The target is a tail fiber assembly protein from Pseudomonas: MEGFVITETSWAPYTESRGILDGETFVEEIPQWLIENLAKLDAERESRSLLSARMTVASDVIQPLQDDFDIEEISDENQAKLKAWKKYRSALGKTPERVGWPVTPDWPPLPEVGLA

The starting design is a 64-residue minibinder: QDPFPKFHAADDPATQIIKVKKMLKKYKKKYKEAPSDDIKEIIRFHKMALKPLIKMHIKKLANQ

Predicted starting complex, target first:
Amino acid sequence: MEGFVITETSWAPYTESRGILDGETFVEEIPQWLIENLAKLDAERESRSLLSARMTVASDVIQPLQDDFDIEEISDENQAKLKAWKKYRSALGKTPERVGWPVTPDWPPLPEVGLA
Amino acid sequence: QDPFPKFHAADDPATQIIKVKKMLKKYKKKYKEAPSDDIKEIIRFHKMALKPLIKMHIKKLANQ
């Protein structure tokens, strides 16, 4: 008997020695709904990784500016930069709530960091 | 090492294709040296896994 055993999130070729375990269903071919589900879960993992990396970059830019703001040693130019990067980080955090997540995330644009 | 692995949603298809090809090379060599029904079944299992993995890999590339 040739085919596969599947669950909502897993699959394997059928083997007589292993048989069909609890929660598995035998199919002759991997169904399209499982391929789509696996692709969606894979996209979620990858988009979350990109989000985390972008959040880290934003936090690394923000932290020294925030420190200067907190001790009242920030220039007007750097205060504007701080505000722009905080707005960007806030929009990043909401990316999973916007249309297109996770397959085509609606990434906010990077803030304009002046001529630097 | 489990000769009959399950494939999960968290698995990267490209990585799994590489692993399946390595298993095929290993067990085809073992079969040539000492044929057995157990080795034949392992080879069949991994041959059957390649098509869905390739299909999933192509789907992933199309989404990028």

The site on the target has a nonpolar center formed by F4, W11, P13, I30, I35 and L38, bordered by charged residues such as E2, R18, E24, D42, R45 and E46. The binder meets it with an N-terminal loop and its second helix. All structures and binding effects described here are computed, and none has been measured. Each variant carries one or more binder substitutions and is compared with the reference, the best design so far.

With P to E at position 52, predicted engagement with the target fades sharply. The proline, in the second helix, rests against the target's F4, W11 and I30, whereas the glutamate variant has no reliable bound structure. Burying a charge among those nonpolar side chains is probably costly.

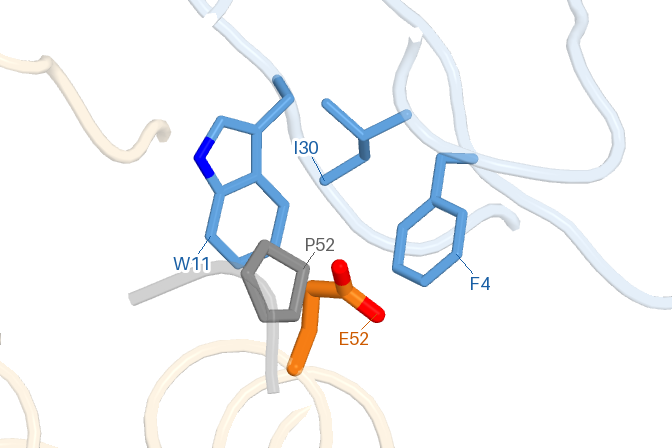
P to E at position 52, with the old side chain gray, the new one orange and the target's F4, W11 and I30 blue. Only one of the repeated predictions is pictured each time, with dashes for its possible hydrogen bonds; the text counts only contacts that most of the models share.

Q to H at position 64 is worth a look, because it improves predicted binding. Both side chains, at the binder's C-terminus, only graze the target's E46, so local contacts do not explain the gain. Elsewhere, binder R44 trades a hydrogen bond to the backbone of target Y14 for a salt bridge with E2, and binder K60 no longer sits near the like-charged target R45. This variant becomes the reference.

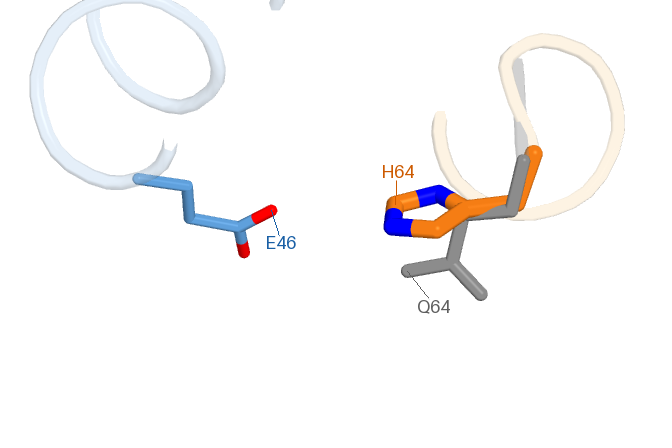
Q to H at position 64, beside the target's E46.

The expected outcome of K to D at position 6 is no real change in binding. The loop lysine touches the target's A12 and forms a salt bridge with E24. Aspartate pairs with target R18 instead, while lying near the like charge of E24. One ion pair may roughly replace the other, and the reference keeps lysine.

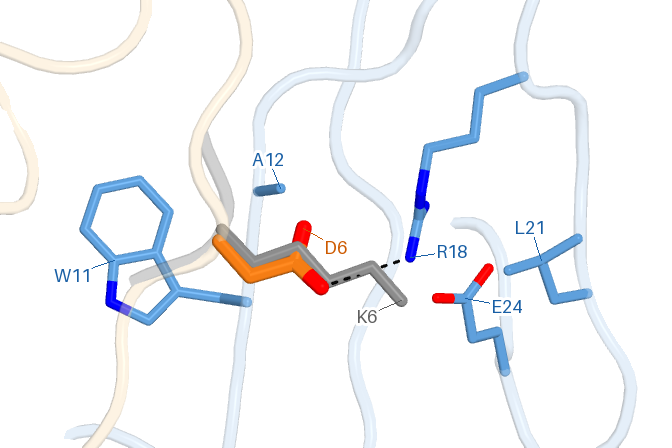
K to D at position 6, with the target's A12, R18 and E24.

For F to W at position 4, modelled affinity shows a steep decline from the reference. This loop phenylalanine lies against the target's T15, and its backbone forms a hydrogen bond with R18. The tryptophan variant cannot be placed with confidence, perhaps because its larger ring does not fit.

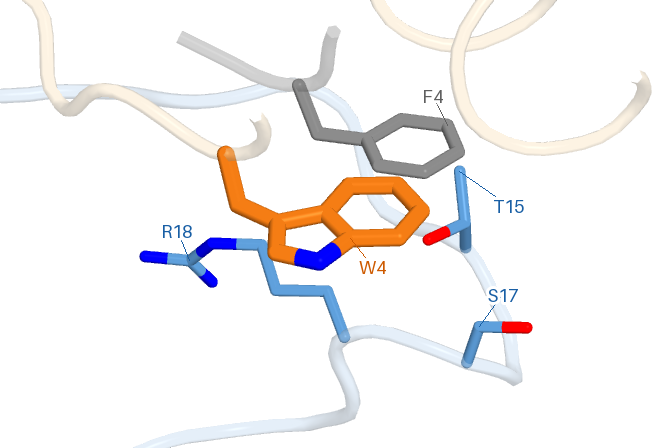
F to W at position 4, with the target's T15, S17 and R18.

With F to Y at position 4, computed engagement falls far below the reference. Tyrosine adds only a hydroxyl to the ring that meets target T15, yet no dependable binding arrangement emerges. Both tyrosine and tryptophan add size and a polar group, so this position may have little tolerance for one or the other.

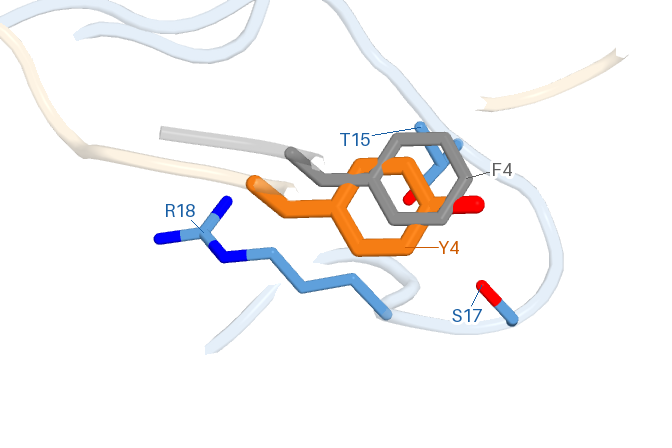
F to Y at position 4, with the target's T15, S17 and R18.

H to N at position 8 merits attention, because it is predicted to strengthen binding. Either residue touches the target's S10, but the surrounding loop changes its contacts. Binder F7 gains contact with target P13, and the backbone of binder A9 bonds to target R45 in place of T9, while binder F4 loses its bond to target R18. The smaller asparagine may let the loop settle better, and it is carried forward.

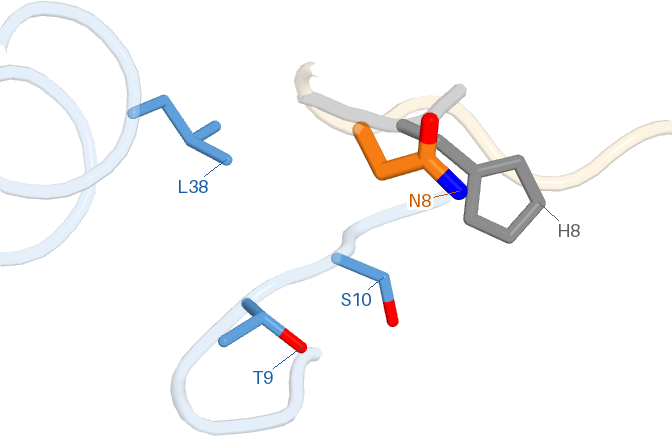
H to N at position 8, with the target's T9, S10 and L38.

The outcome of P to F at position 52 is a large loss of predicted binding. Phenylalanine keeps the target's W11 and I30 as neighbors but leaves F4 and reaches I35 and L38. Meanwhile binder K55 loses target I35, and binder M56 loses target W11. Nonpolar character alone seems insufficient here, since a bulky ring may displace its neighbors.

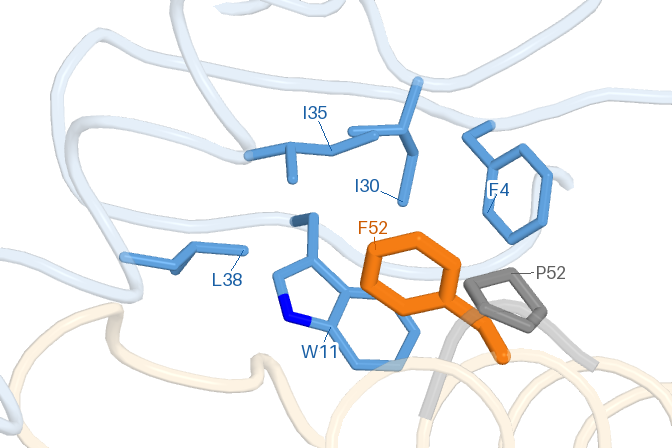
P to F at position 52, among the target's F4, W11, I30, I35 and L38.

For A to S at position 10, computed affinity shows no real departure from the reference. The loop alanine barely reaches the target's R45, while serine makes a backbone hydrogen bond to it. Such a bond may do little more than replace one with water. Alanine stays.

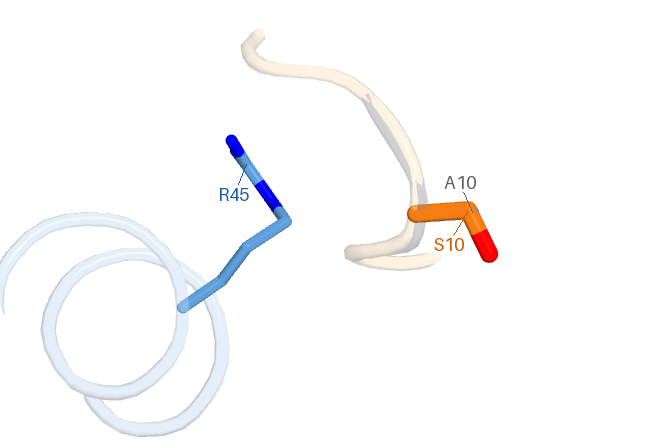
A to S at position 10, beside the target's R45.

With E to T at position 41 and L to Y at position 53, predicted engagement drops steeply. In the reference, the glutamate touches target T15 and hydrogen bonds with S17, while the leucine leans on target W11. The variant yields no trustworthy complex. Threonine may be too short for those bonds, or tyrosine too large beside W11, but their effects cannot be separated.

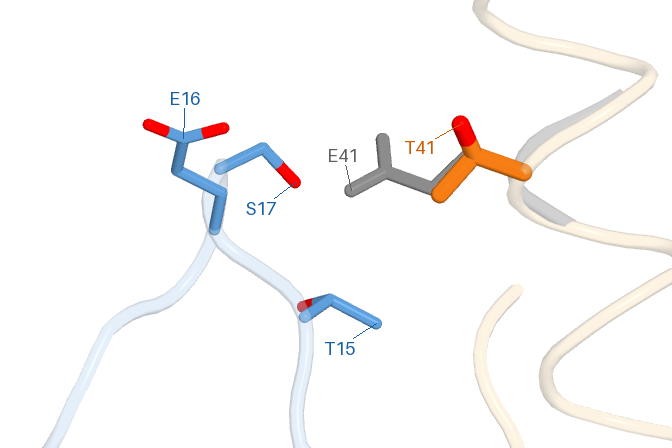
E to T at position 41, laid onto the earlier design's pose, with the target's T15, E16 and S17.

The pairing of P to N at position 13 with A to L at position 49 is worth a look, because it greatly impairs modelled binding. In the first helix, proline's faint contact with target D42 gives way to no lasting contact. In the second, leucine meets the target's W11 and P13 as alanine does, but binder F7, N8 and E41 lose packing against the target. The larger leucine may wedge the surfaces apart, although either substitution could be responsible.

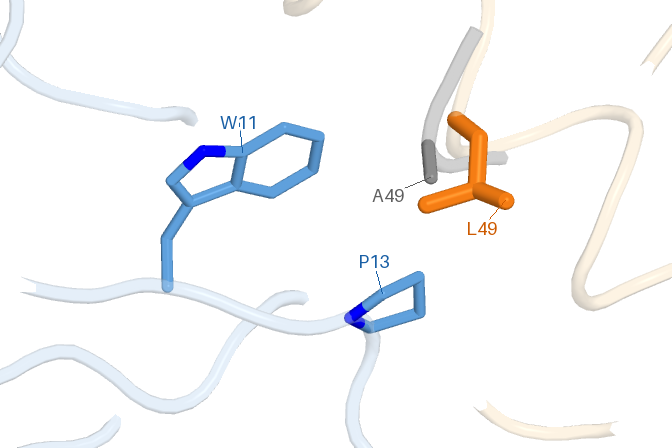
A to L at position 49, against the target's W11 and P13.

The predicted outcome of R to M at position 44 with L to M at position 53 is essentially unchanged binding. Position 44 gives up its salt bridge with target E2, while position 53 stays against target W11, and binder M48 gains contact with the target's E2 and F4. The bridge may be dispensable, or the new packing may offset its loss. Neither substitution is kept.

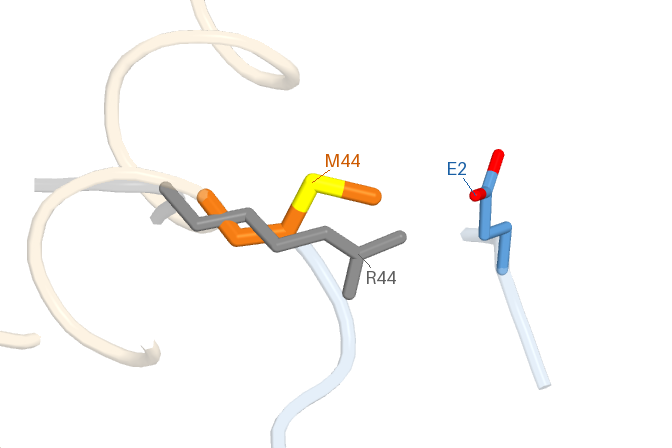
R to M at position 44, beside the target's E2.

For A to S at position 10 with F to Y at position 45, expected affinity stays level with the reference. Serine here only brushes target R45. Tyrosine retains the phenylalanine's contacts with target P13 and T15, leaves A12 and hydrogen bonds with R18, while binder E41 loses a hydrogen bond to target S17. Since the serine is neutral alone, tyrosine appears tolerated too. The reference is unchanged.

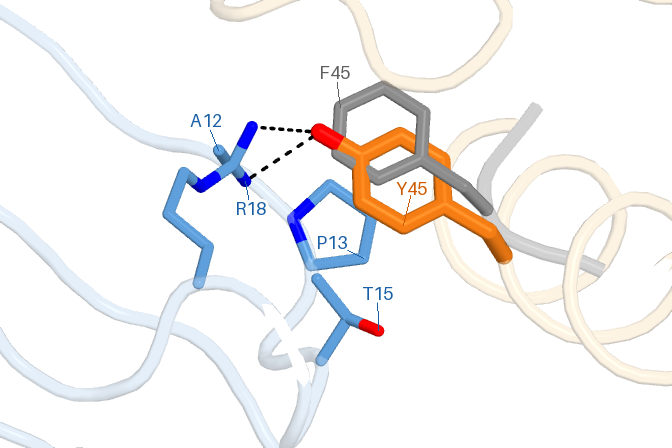
F to Y at position 45, with the target's A12, P13, T15 and R18.

With M to V at position 56, engagement is predicted to fade. Methionine extends from the second helix to the target's W11, I35 and L38, whereas valine reaches only I35 and L38. The longer, flexible side chain probably matters because it covers part of the tryptophan ring.

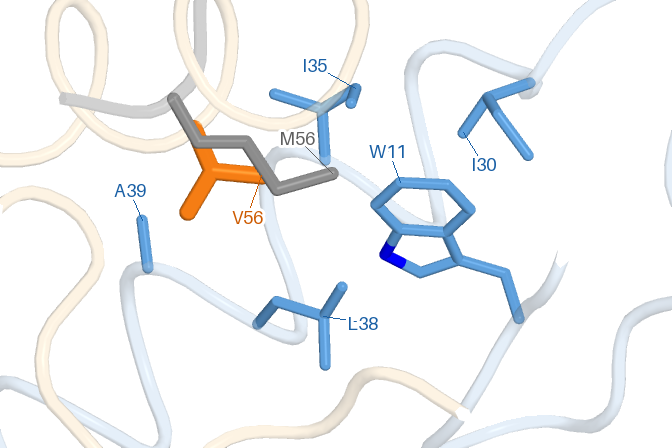
M to V at position 56, with the target's W11, I35 and L38.

P to V at position 52 deserves a look, because it hardly moves predicted binding. Valine sits against the same target residues as proline: F4, W11 and I30. Taken with the glutamate and phenylalanine variants, this suggests a need for a compact nonpolar side chain rather than for proline itself. The reference retains proline.

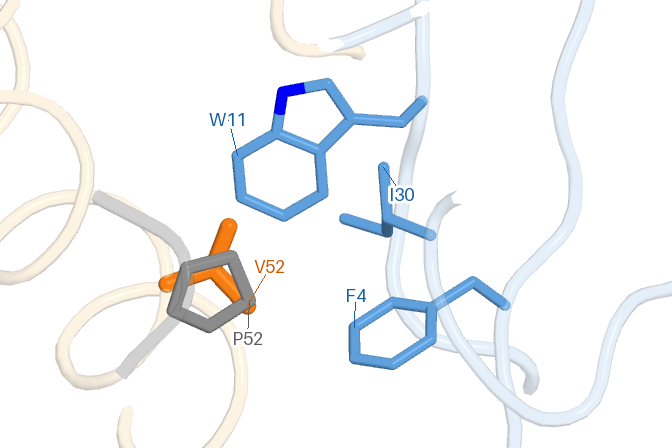
P to V at position 52, against the target's F4, W11 and I30.

The outcome of F to N at position 7 with A to Q at position 9 is a severe loss of computed binding. The phenylalanine covers target W11 and P13 and pairs its backbone with that of W11. The alanine nestles against target L41 and D42, with a backbone bond to R45. The variant has no convincing placement, which could reflect lost aromatic packing, crowding by glutamine, or both.

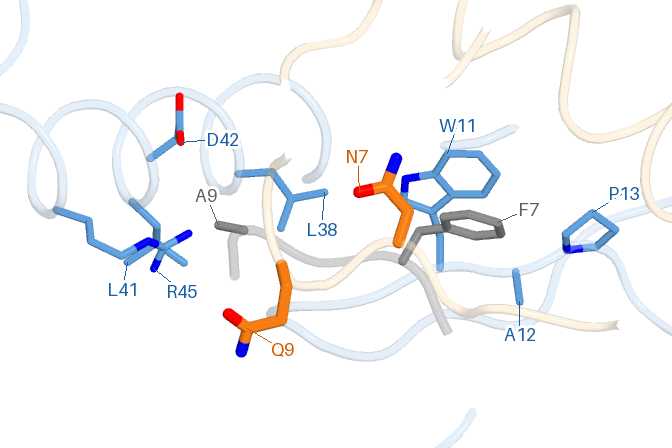
F to N at position 7 and A to Q at position 9, with the target's W11, P13, L41, D42 and R45.

For D to S at position 11 with K to I at position 59, predicted affinity improves on the reference. Loop position 11 only skims the target's D42 and R45 before and after, and isoleucine in the second helix touches target I35 less than lysine does. Binder F4 gains packing against target R18, but the contacts offer no clear explanation. Removing a negative charge near target D42 might help, though neither substitution is tested alone. Both are carried forward.

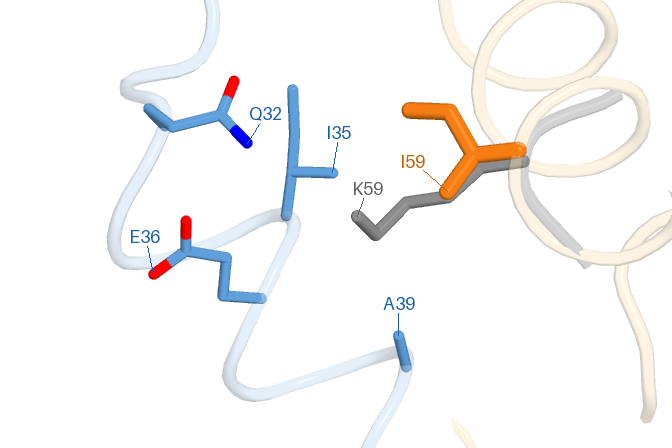
K to I at position 59, with the target's Q32, I35, E36 and A39.

The best design overall combines H to N at position 8, D to S at position 11, K to I at position 59 and Q to H at position 64. It is predicted to bind far better than the start, with a confidently modelled interface.

Its sequence is: QDPFPKFNAASDPATQIIKVKKMLKKYKKKYKEAPSDDIKEIIRFHKMALKPLIKMHIIKLANH

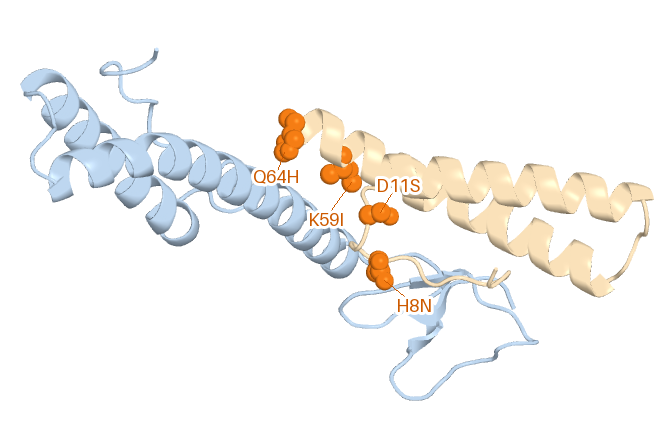
The whole final complex, with the target pale blue, the binder pale orange and side chains that differ from the start as orange spheres.

The predictions favor a binder that covers the target's nonpolar patch around W11 and P13 with closely fitted side chains. On the binder's second helix, that means compact proline or valine at 52 and a long nonpolar residue such as methionine at 56. In its loop, it means phenylalanine at 4. Paired substitutions suggest, less firmly, keeping phenylalanine at 7, alanine at 9 and 49, glutamate at 41, phenylalanine or tyrosine at 45, and leucine or methionine at 53.

Around this core, the predictions favor asparagine at 8, histidine at 64, and serine at 11 together with isoleucine at 59, while the charges at 6 and 44 appear negotiable. The changes to avoid are charge or bulk at 52, larger and more polar rings at 4, and a side chain at 56 too short to reach the target's W11.